Fitting a nanobody to a Pseudomonas anti-sigma factor antagonist

The nanobody in this study covers a patch of a Pseudomonas anti-sigma factor antagonist where a β-strand near the N-terminus lies beside a helix. The strand offers backbone groups for hydrogen bonding, the helix carries acidic side chains, and hydrophobic residues lie between them. The structures and binding effects described here come from computer prediction, so they are plausible estimates rather than measurements.

Target sequence: MSPMTYFLNDALVVNLDGELDAKSVHDLRPCFEELADAGKSVVLDMSEVSFIDSSGIGAIVFLYKRLVARQFSVSVIGLRPQPRELFMMLRINKTIACHDNLKAFLGRQAHKVAV

Starting nanobody: DVQLVESGGGLVQAGGSLRVSCAASGRTISSYHMGWFRQAPGKEREFVAAISGKSGLKYYADSVKGRFTISRDSAKNTVYLQMNSLKPEDTAVYYCAAQRLRPGYALDEPSYYDYWGQGTQVTVSS

In silico complex, binder last:
Amino acid sequence: MSPMTYFLNDALVVNLDGELDAKSVHDLRPCFEELADAGKSVVLDMSEVSFIDSSGIGAIVFLYKRLVARQFSVSVIGLRPQPRELFMMLRINKTIACHDNLKAFLGRQAHKVAV
Amino acid sequence: DVQLVESGGGLVQAGGSLRVSCAASGRTISSYHMGWFRQAPGKEREFVAAISGKSGLKYYADSVKGRFTISRDSAKNTVYLQMNSLKPEDTAVYYCAAQRLRPGYALDEPSYYDYWGQGTQVTVSS
């Protein structure tokens, strides 16, 4: 898969869809490597992602580690029930910020800057 | 070196659609990050969309996401910009540009693009 990405303020929003499993992660890996080097924080929009397994988690963690090392962040929005439950079980939500949607993400950003 | 020639501009009513094309010669477009920029009178050139030569990842300005689609056809050595739901504020000269694949690139910065076309005028009437 080749996700659609757009610039929003100082971040890149990446629209993911379908299932994040070993097969799709193999195709997604070159895109995540490019995103890790783009010099911007990333928001992963998972609102169209119906399923994720350990391979999908590994890909997201790879991106997170690469971006944090360069002082950029990763946030996730729109977790559906199965991906949300896996994030909570593996405590990924304790490390990677999760928001319900883009509006909630932007609201958190605006509150942080205003304070 | 690559030469870029845009075409397909014209006059279209608001809400309409238009496709602009960028034909490349001299080198294959897969050797470059390819981008579309636009410039309205009295304004600076602004980023519209890009497609990565490395991954094929597509990047958009927030102002056009969901309305515009960048694509490429390697067999025709051509990049396209499909523009839907056009608005009067989309009126501009649209430029195709190419950036060499190298470390330290920026897809949304005009100064990082090495080659430019002549531009094609898109006018959206209300």

Residues are numbered sequentially along each chain, without an antibody numbering scheme. At the start, the backbones of binder K58 and Y60 pair with the target strand at T5 and F7. In CDR2, binder S52, S55 and Y59 all hydrogen-bond to target E34 on the helix, while binder L57 rests against target P3, C31 and L35. Binder F47, Y59 and D108 gather around target F7. Each trial makes one or more swaps in the baseline, the best design so far, and is compared with it.

Trial 1 makes the swaps Y59->F and D108->I, and predicted binding is far weaker. The model cannot place the variant reliably. In the baseline, the ring of binder Y59 lies against target T5, F7 and L12, and its hydroxyl bonds to target E34. Phenylalanine keeps the ring but lacks the hydroxyl, while isoleucine puts a branched hydrocarbon in place of the acid beside target F7. The missing hydrogen bond is a reasonable suspect, but the two swaps cannot be separated. Neither is kept.

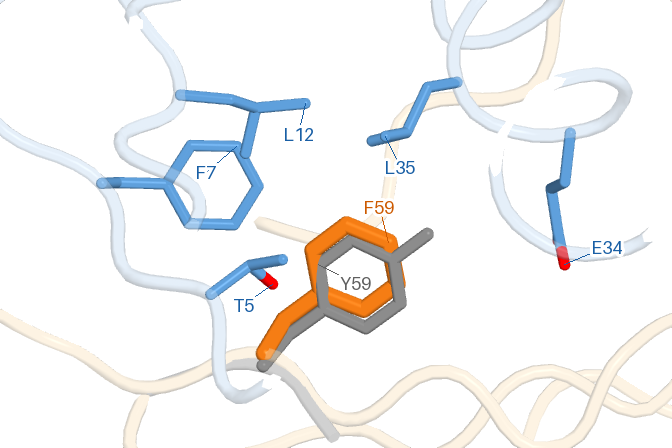
Binder Y59->F with target T5, F7, L12, E34 and L35, showing the old side chain in gray, the new one in orange and target residues in blue. Each close-up shows one of several predicted models, with close polar atoms joined by dashes; some don't hold up in repeat predictions, and the text doesn't count them.

Trial 2 tests S52->G alone, which leaves predicted binding about unchanged. Binder S52 donates a hydrogen bond to target E34, and glycine only grazes that residue. Elsewhere, binder H33 comes against target E34 and binder D108 forms a salt bridge with target K40. These contacts may offset the loss, or the serine's bond may be worth little when E34 has other donors. The baseline retains S52.

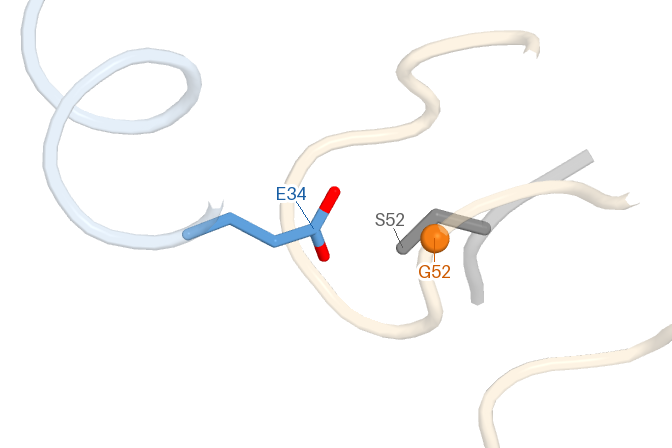
Binder S52->G beside target E34.

Trial 3 combines G56->H, L57->Q and D108->V. By the model, this variant is much less likely to bind, and it has no dependable position on the target. Binder G56 has only a glancing contact with target S2, but L57 sits among the nonpolar target residues P3, C31 and L35. Glutamine would bring a polar amide into that setting, and histidine adds bulk where the loop had no side chain. Either could do harm, as could valine beside target F7. All three swaps are dropped.

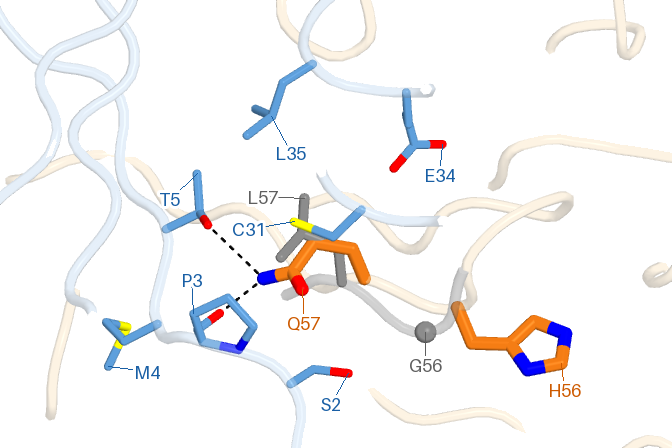
Binder L57->Q and G56->H with target S2, P3, M4, T5, C31, E34 and L35.

In trial 4, S55->Y, Y59->T and Y105->L together score far below the baseline. No reliable complex emerges. Two of the replaced binder residues, S55 and Y59, are donors to target E34, whereas Y105 merely brushes it. Tyrosine is probably too long to bond from the serine's place, and threonine too short to do so from the tyrosine's. Keeping a hydroxyl helps little if it ends up in a different spot, although this trial cannot apportion the blame. The baseline stands.

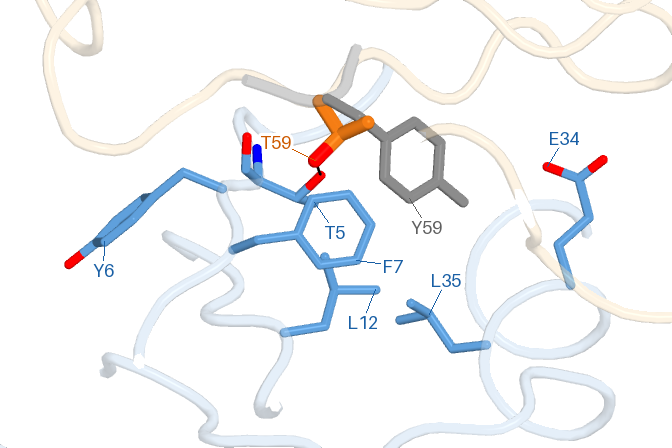
Binder Y59->T with target T5, Y6, F7, L12, E34 and L35.

With S52->R and L107->H, in trial 5, predicted binding is greatly reduced. The model finds no trustworthy arrangement of the two proteins. Arginine might seem a natural partner for target E34, but binder S52 is already close enough to reach that glutamate with a very short side chain, so a long one may not fit. Binder L107 hardly meets target E34, and the histidine's part is unknown. Both swaps are discarded.

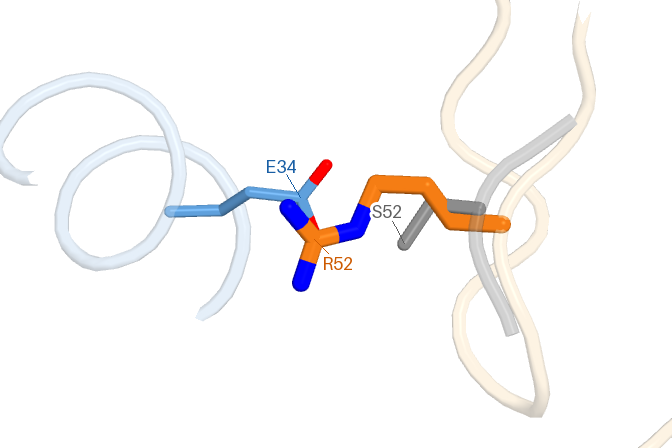
Binder S52->R near target E34, with the variant superimposed on the baseline's pose.

Trial 6 introduces S52->T, Y105->E and D108->L, and predicted binding is much weaker. Again the placement is uncertain. Threonine adds a methyl group where binder S52 bonds to target E34, glutamate brings a negative charge near that same acid, and leucine replaces the binder aspartate next to target F7. Crowding and charge repulsion are both possible causes, and none of the swaps goes forward.

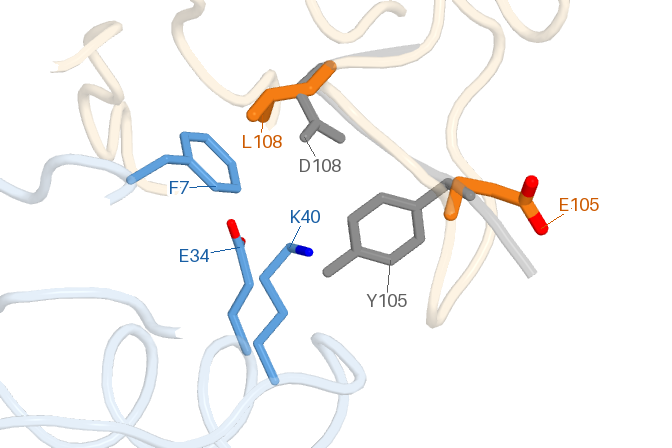
Binder Y105->E and D108->L with target F7, E34 and K40, with the variant superimposed on the baseline's pose.

Trial 7 pairs K54->R with G104->V, and the result scores above the baseline. Binder K54 only skims target E34, whereas arginine lies against it and forms a salt bridge with target D37. Its broad guanidinium group is well suited to this acidic face of the helix. Binder Y59 also settles against target E34. Position 104 makes no lasting target contact as either glycine or valine, though valine could restrict the motion of CDR3. The salt bridge is the most visible explanation, but the credit belongs to the pair, and both swaps enter the baseline.

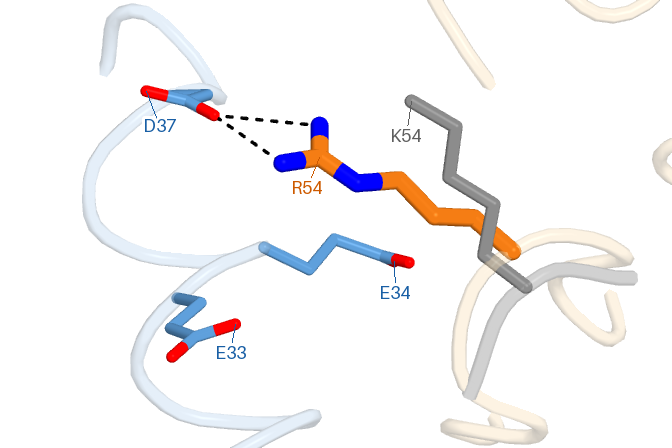
Binder K54->R with target E33, E34 and D37.

Trial 8 makes the single swap S55->T, and predicted binding is stronger. Like the serine in this baseline, binder T55 touches target P30, C31 and E34 and hydrogen-bonds to E34. Its extra methyl group may fill the space against the helix more snugly or steady the loop while leaving the hydroxyl in place. Farther off, binder Y105 gains contact with target A38, including a hydrogen bond to its backbone, while binder Y59 no longer presses against E34. T55 is carried forward.

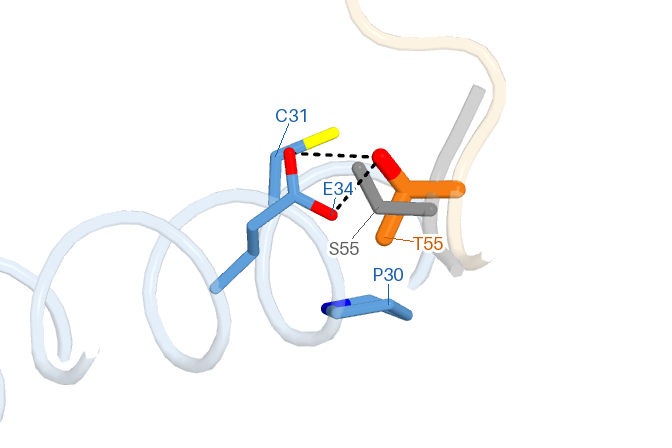
Binder S55->T with target P30, C31 and E34.

The swaps in trial 9 are K58->L and L107->D, which make the nanobody less likely to bind, by the model. Binder residue 58 bonds to target T5 through its backbone, and leucine preserves those bonds. At binder position 107, a leucine that grazes target F7 becomes an aspartate close to target E34, suggesting repulsion between the acids. Binder Y59 loses contact with target T5, and Y105 loses its bond to target A38. New contacts from binder T55 to target S2 and from binder L57 to target E34 apparently do not compensate. The baseline is unchanged.

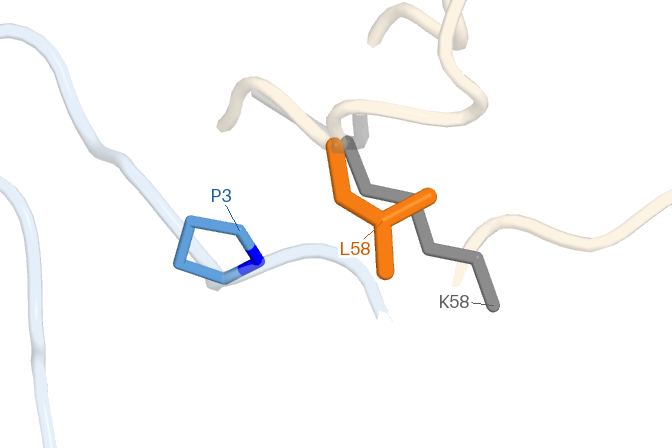
Binder K58->L beside target P3.

Trial 10 brings together I29->V, Q99->G and Y105->R, and predicted binding is improved. Binder positions 29 and 99 have no persistent target contact before or after, so any effect of theirs is presumably indirect. Binder Y105 lies against target D37 and A38 and bonds to the backbone of E34 and A38. Arginine gives up those bonds and lies along target A38 and G39, near the like charge of target R70, which hardly explains a gain. The benefit may come from adjustments elsewhere: binder V104 now meets target E34, the T55 backbone bonds to target S2, and L57 takes over from Y59 against target T5. All three swaps join the baseline.

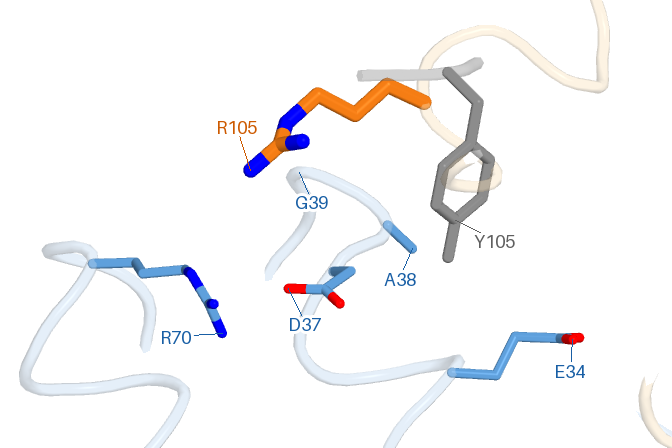
Binder Y105->R with target E34, D37, A38, G39 and R70.

Trial 11 changes only L57->P, and the variant scores far below the baseline. The model cannot settle on a bound position. Binder L57 spans target P3, T5, C31 and L35, linking the strand side of the patch to the helix. Proline is also nonpolar, but it has less reach and constrains the backbone just before the strand pairing at binder K58. Lost packing, a distorted loop or both could account for the result. Leucine stays.

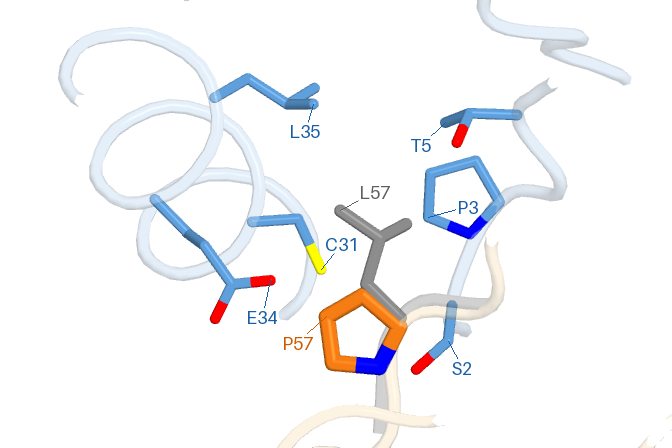
Binder L57->P with target S2, P3, T5, C31, E34 and L35, with the variant superimposed on the baseline's pose.

For R105->Y with D108->W, in trial 12, predicted binding is weaker. The restored binder tyrosine only brushes target D37 and A38, recovering neither its earlier backbone bonds nor the arginine's hold along A38 and G39. Tryptophan keeps the contact of binder D108 with target F7 and adds one with K40, but binder Y59 loses contact with target L35. The bulky ring may shift the fit, though the swaps are not tested apart. Since this complex still forms in the model, the aspartate at 108 is not essential for docking. The baseline keeps R105 and D108.

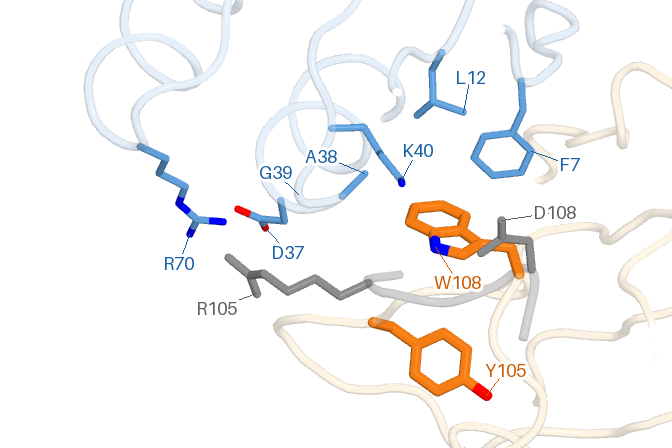
Binder R105->Y and D108->W with target F7, L12, D37, A38, G39, K40 and R70.

Trial 13 applies S52->T, R54->K and V104->G, and predicted binding is sharply reduced. No credible placement is found. In this baseline, binder R54 only skims target E34, while V104 rests against target E34 and A38, contacts that glycine has no side chain to make. Yet the starting design docks with K54 and G104, which casts suspicion on threonine crowding the spot where binder S52 bonds to E34. Other residues have changed since the start, so this remains an inference. The swaps are set aside.

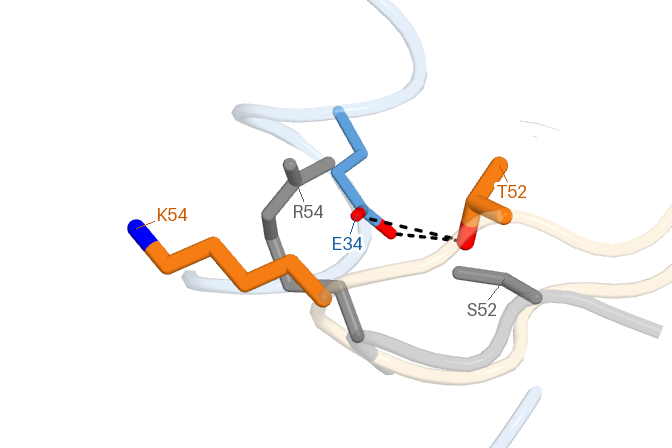
Binder S52->T and R54->K near target E34.

In trial 14, S52->M and P103->T leave the nanobody far less likely to bind, by the model. Its position on the target is unresolved. Methionine is longer than binder S52 and cannot replace its hydrogen bond to target E34. Since glycine also lacks that bond and is tolerated, size is the likelier problem. Binder P103 makes only slight contact with target D37, but replacing it could loosen CDR3. Neither swap is retained.

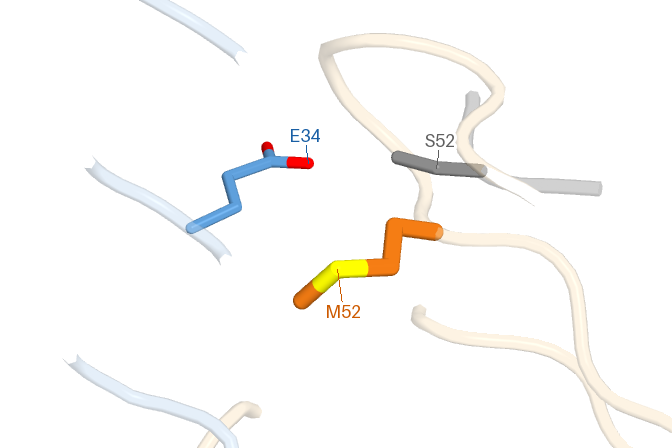
Binder S52->M beside target E34.

Trial 15 tests Y59->S alone, and predicted binding is far weaker. Binder Y59 lies against target F7, L12 and L35 while bonding to E34. Serine still touches F7 and finds a hydrogen bond to target T5, but no longer reaches the other three. Binder V104 also comes away from target E34 and A38, and T55 loses its bond to target S2. Binder R54 regains its contact with target E34 and its salt bridge to D37, and D62 forms a backbone bond with target F7, yet these do not make up the loss. The tyrosine appears valuable because one side chain serves both the hydrophobic patch and the glutamate. It remains in place.

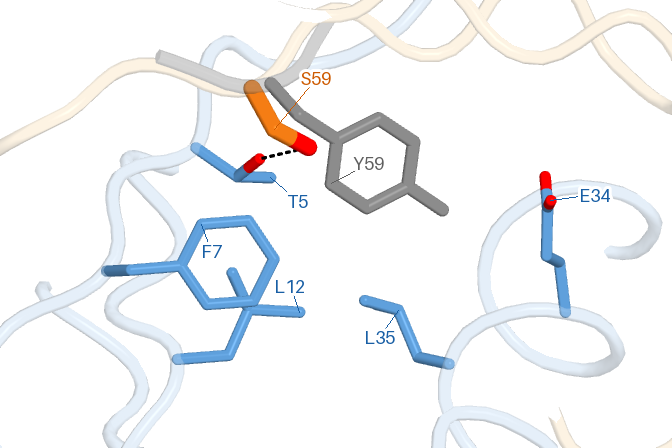
Binder Y59->S with target T5, F7, L12, E34 and L35.

The best design overall is the baseline from trial 10, carrying I29->V, K54->R, S55->T, Q99->G, G104->V and Y105->R. Its predicted binding is far stronger than that of the starting nanobody, and the model places it with confidence.

Final nanobody: DVQLVESGGGLVQAGGSLRVSCAASGRTVSSYHMGWFRQAPGKEREFVAAISGRTGLKYYADSVKGRFTISRDSAKNTVYLQMNSLKPEDTAVYYCAAGRLRPVRALDEPSYYDYWGQGTQVTVSS

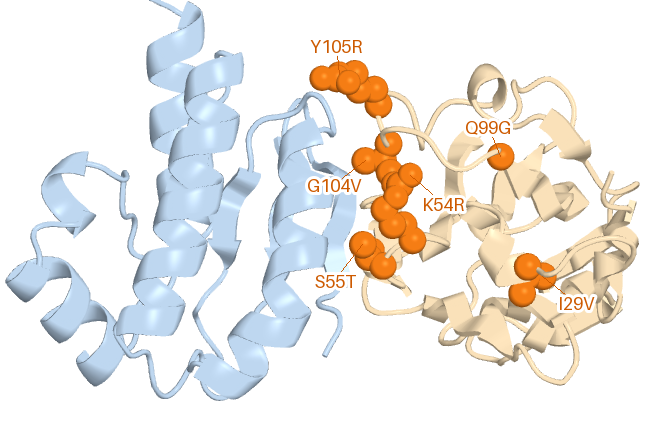
The whole final complex, with the target in pale blue, the binder in pale orange and the side chains that differ from the start as orange spheres.

For this target, the predictions favor a binder that pairs its backbone with the strand at T5 and F7 and surrounds E34 with well-placed hydroxyl groups. Binder positions 58 and 60 supply the pairing, with F47 against target F7 and K65 against target Y6. The clearest side-chain preferences, each supported by a single swap, are tyrosine at binder 59 to cover target F7, L12 and L35 and reach E34, leucine at 57 to fill the space between strand and helix, and threonine at 55 to sit against the helix and bond to E34. Position 52 appears to need a very small residue, serine or glycine, although every larger one is tested alongside other swaps.

Toward the end of the target helix, the predictions favor binder R54, V104 and R105, with the caution that each arrives in a group and that the R54 salt bridge is absent from the final model. They argue against shortening binder Y59 or placing proline at 57. Less directly, they discourage bulk at 52, a polar residue at 57 and acidic side chains near target E34, and no combination with a hydrophobic replacement for binder D108 shows a benefit.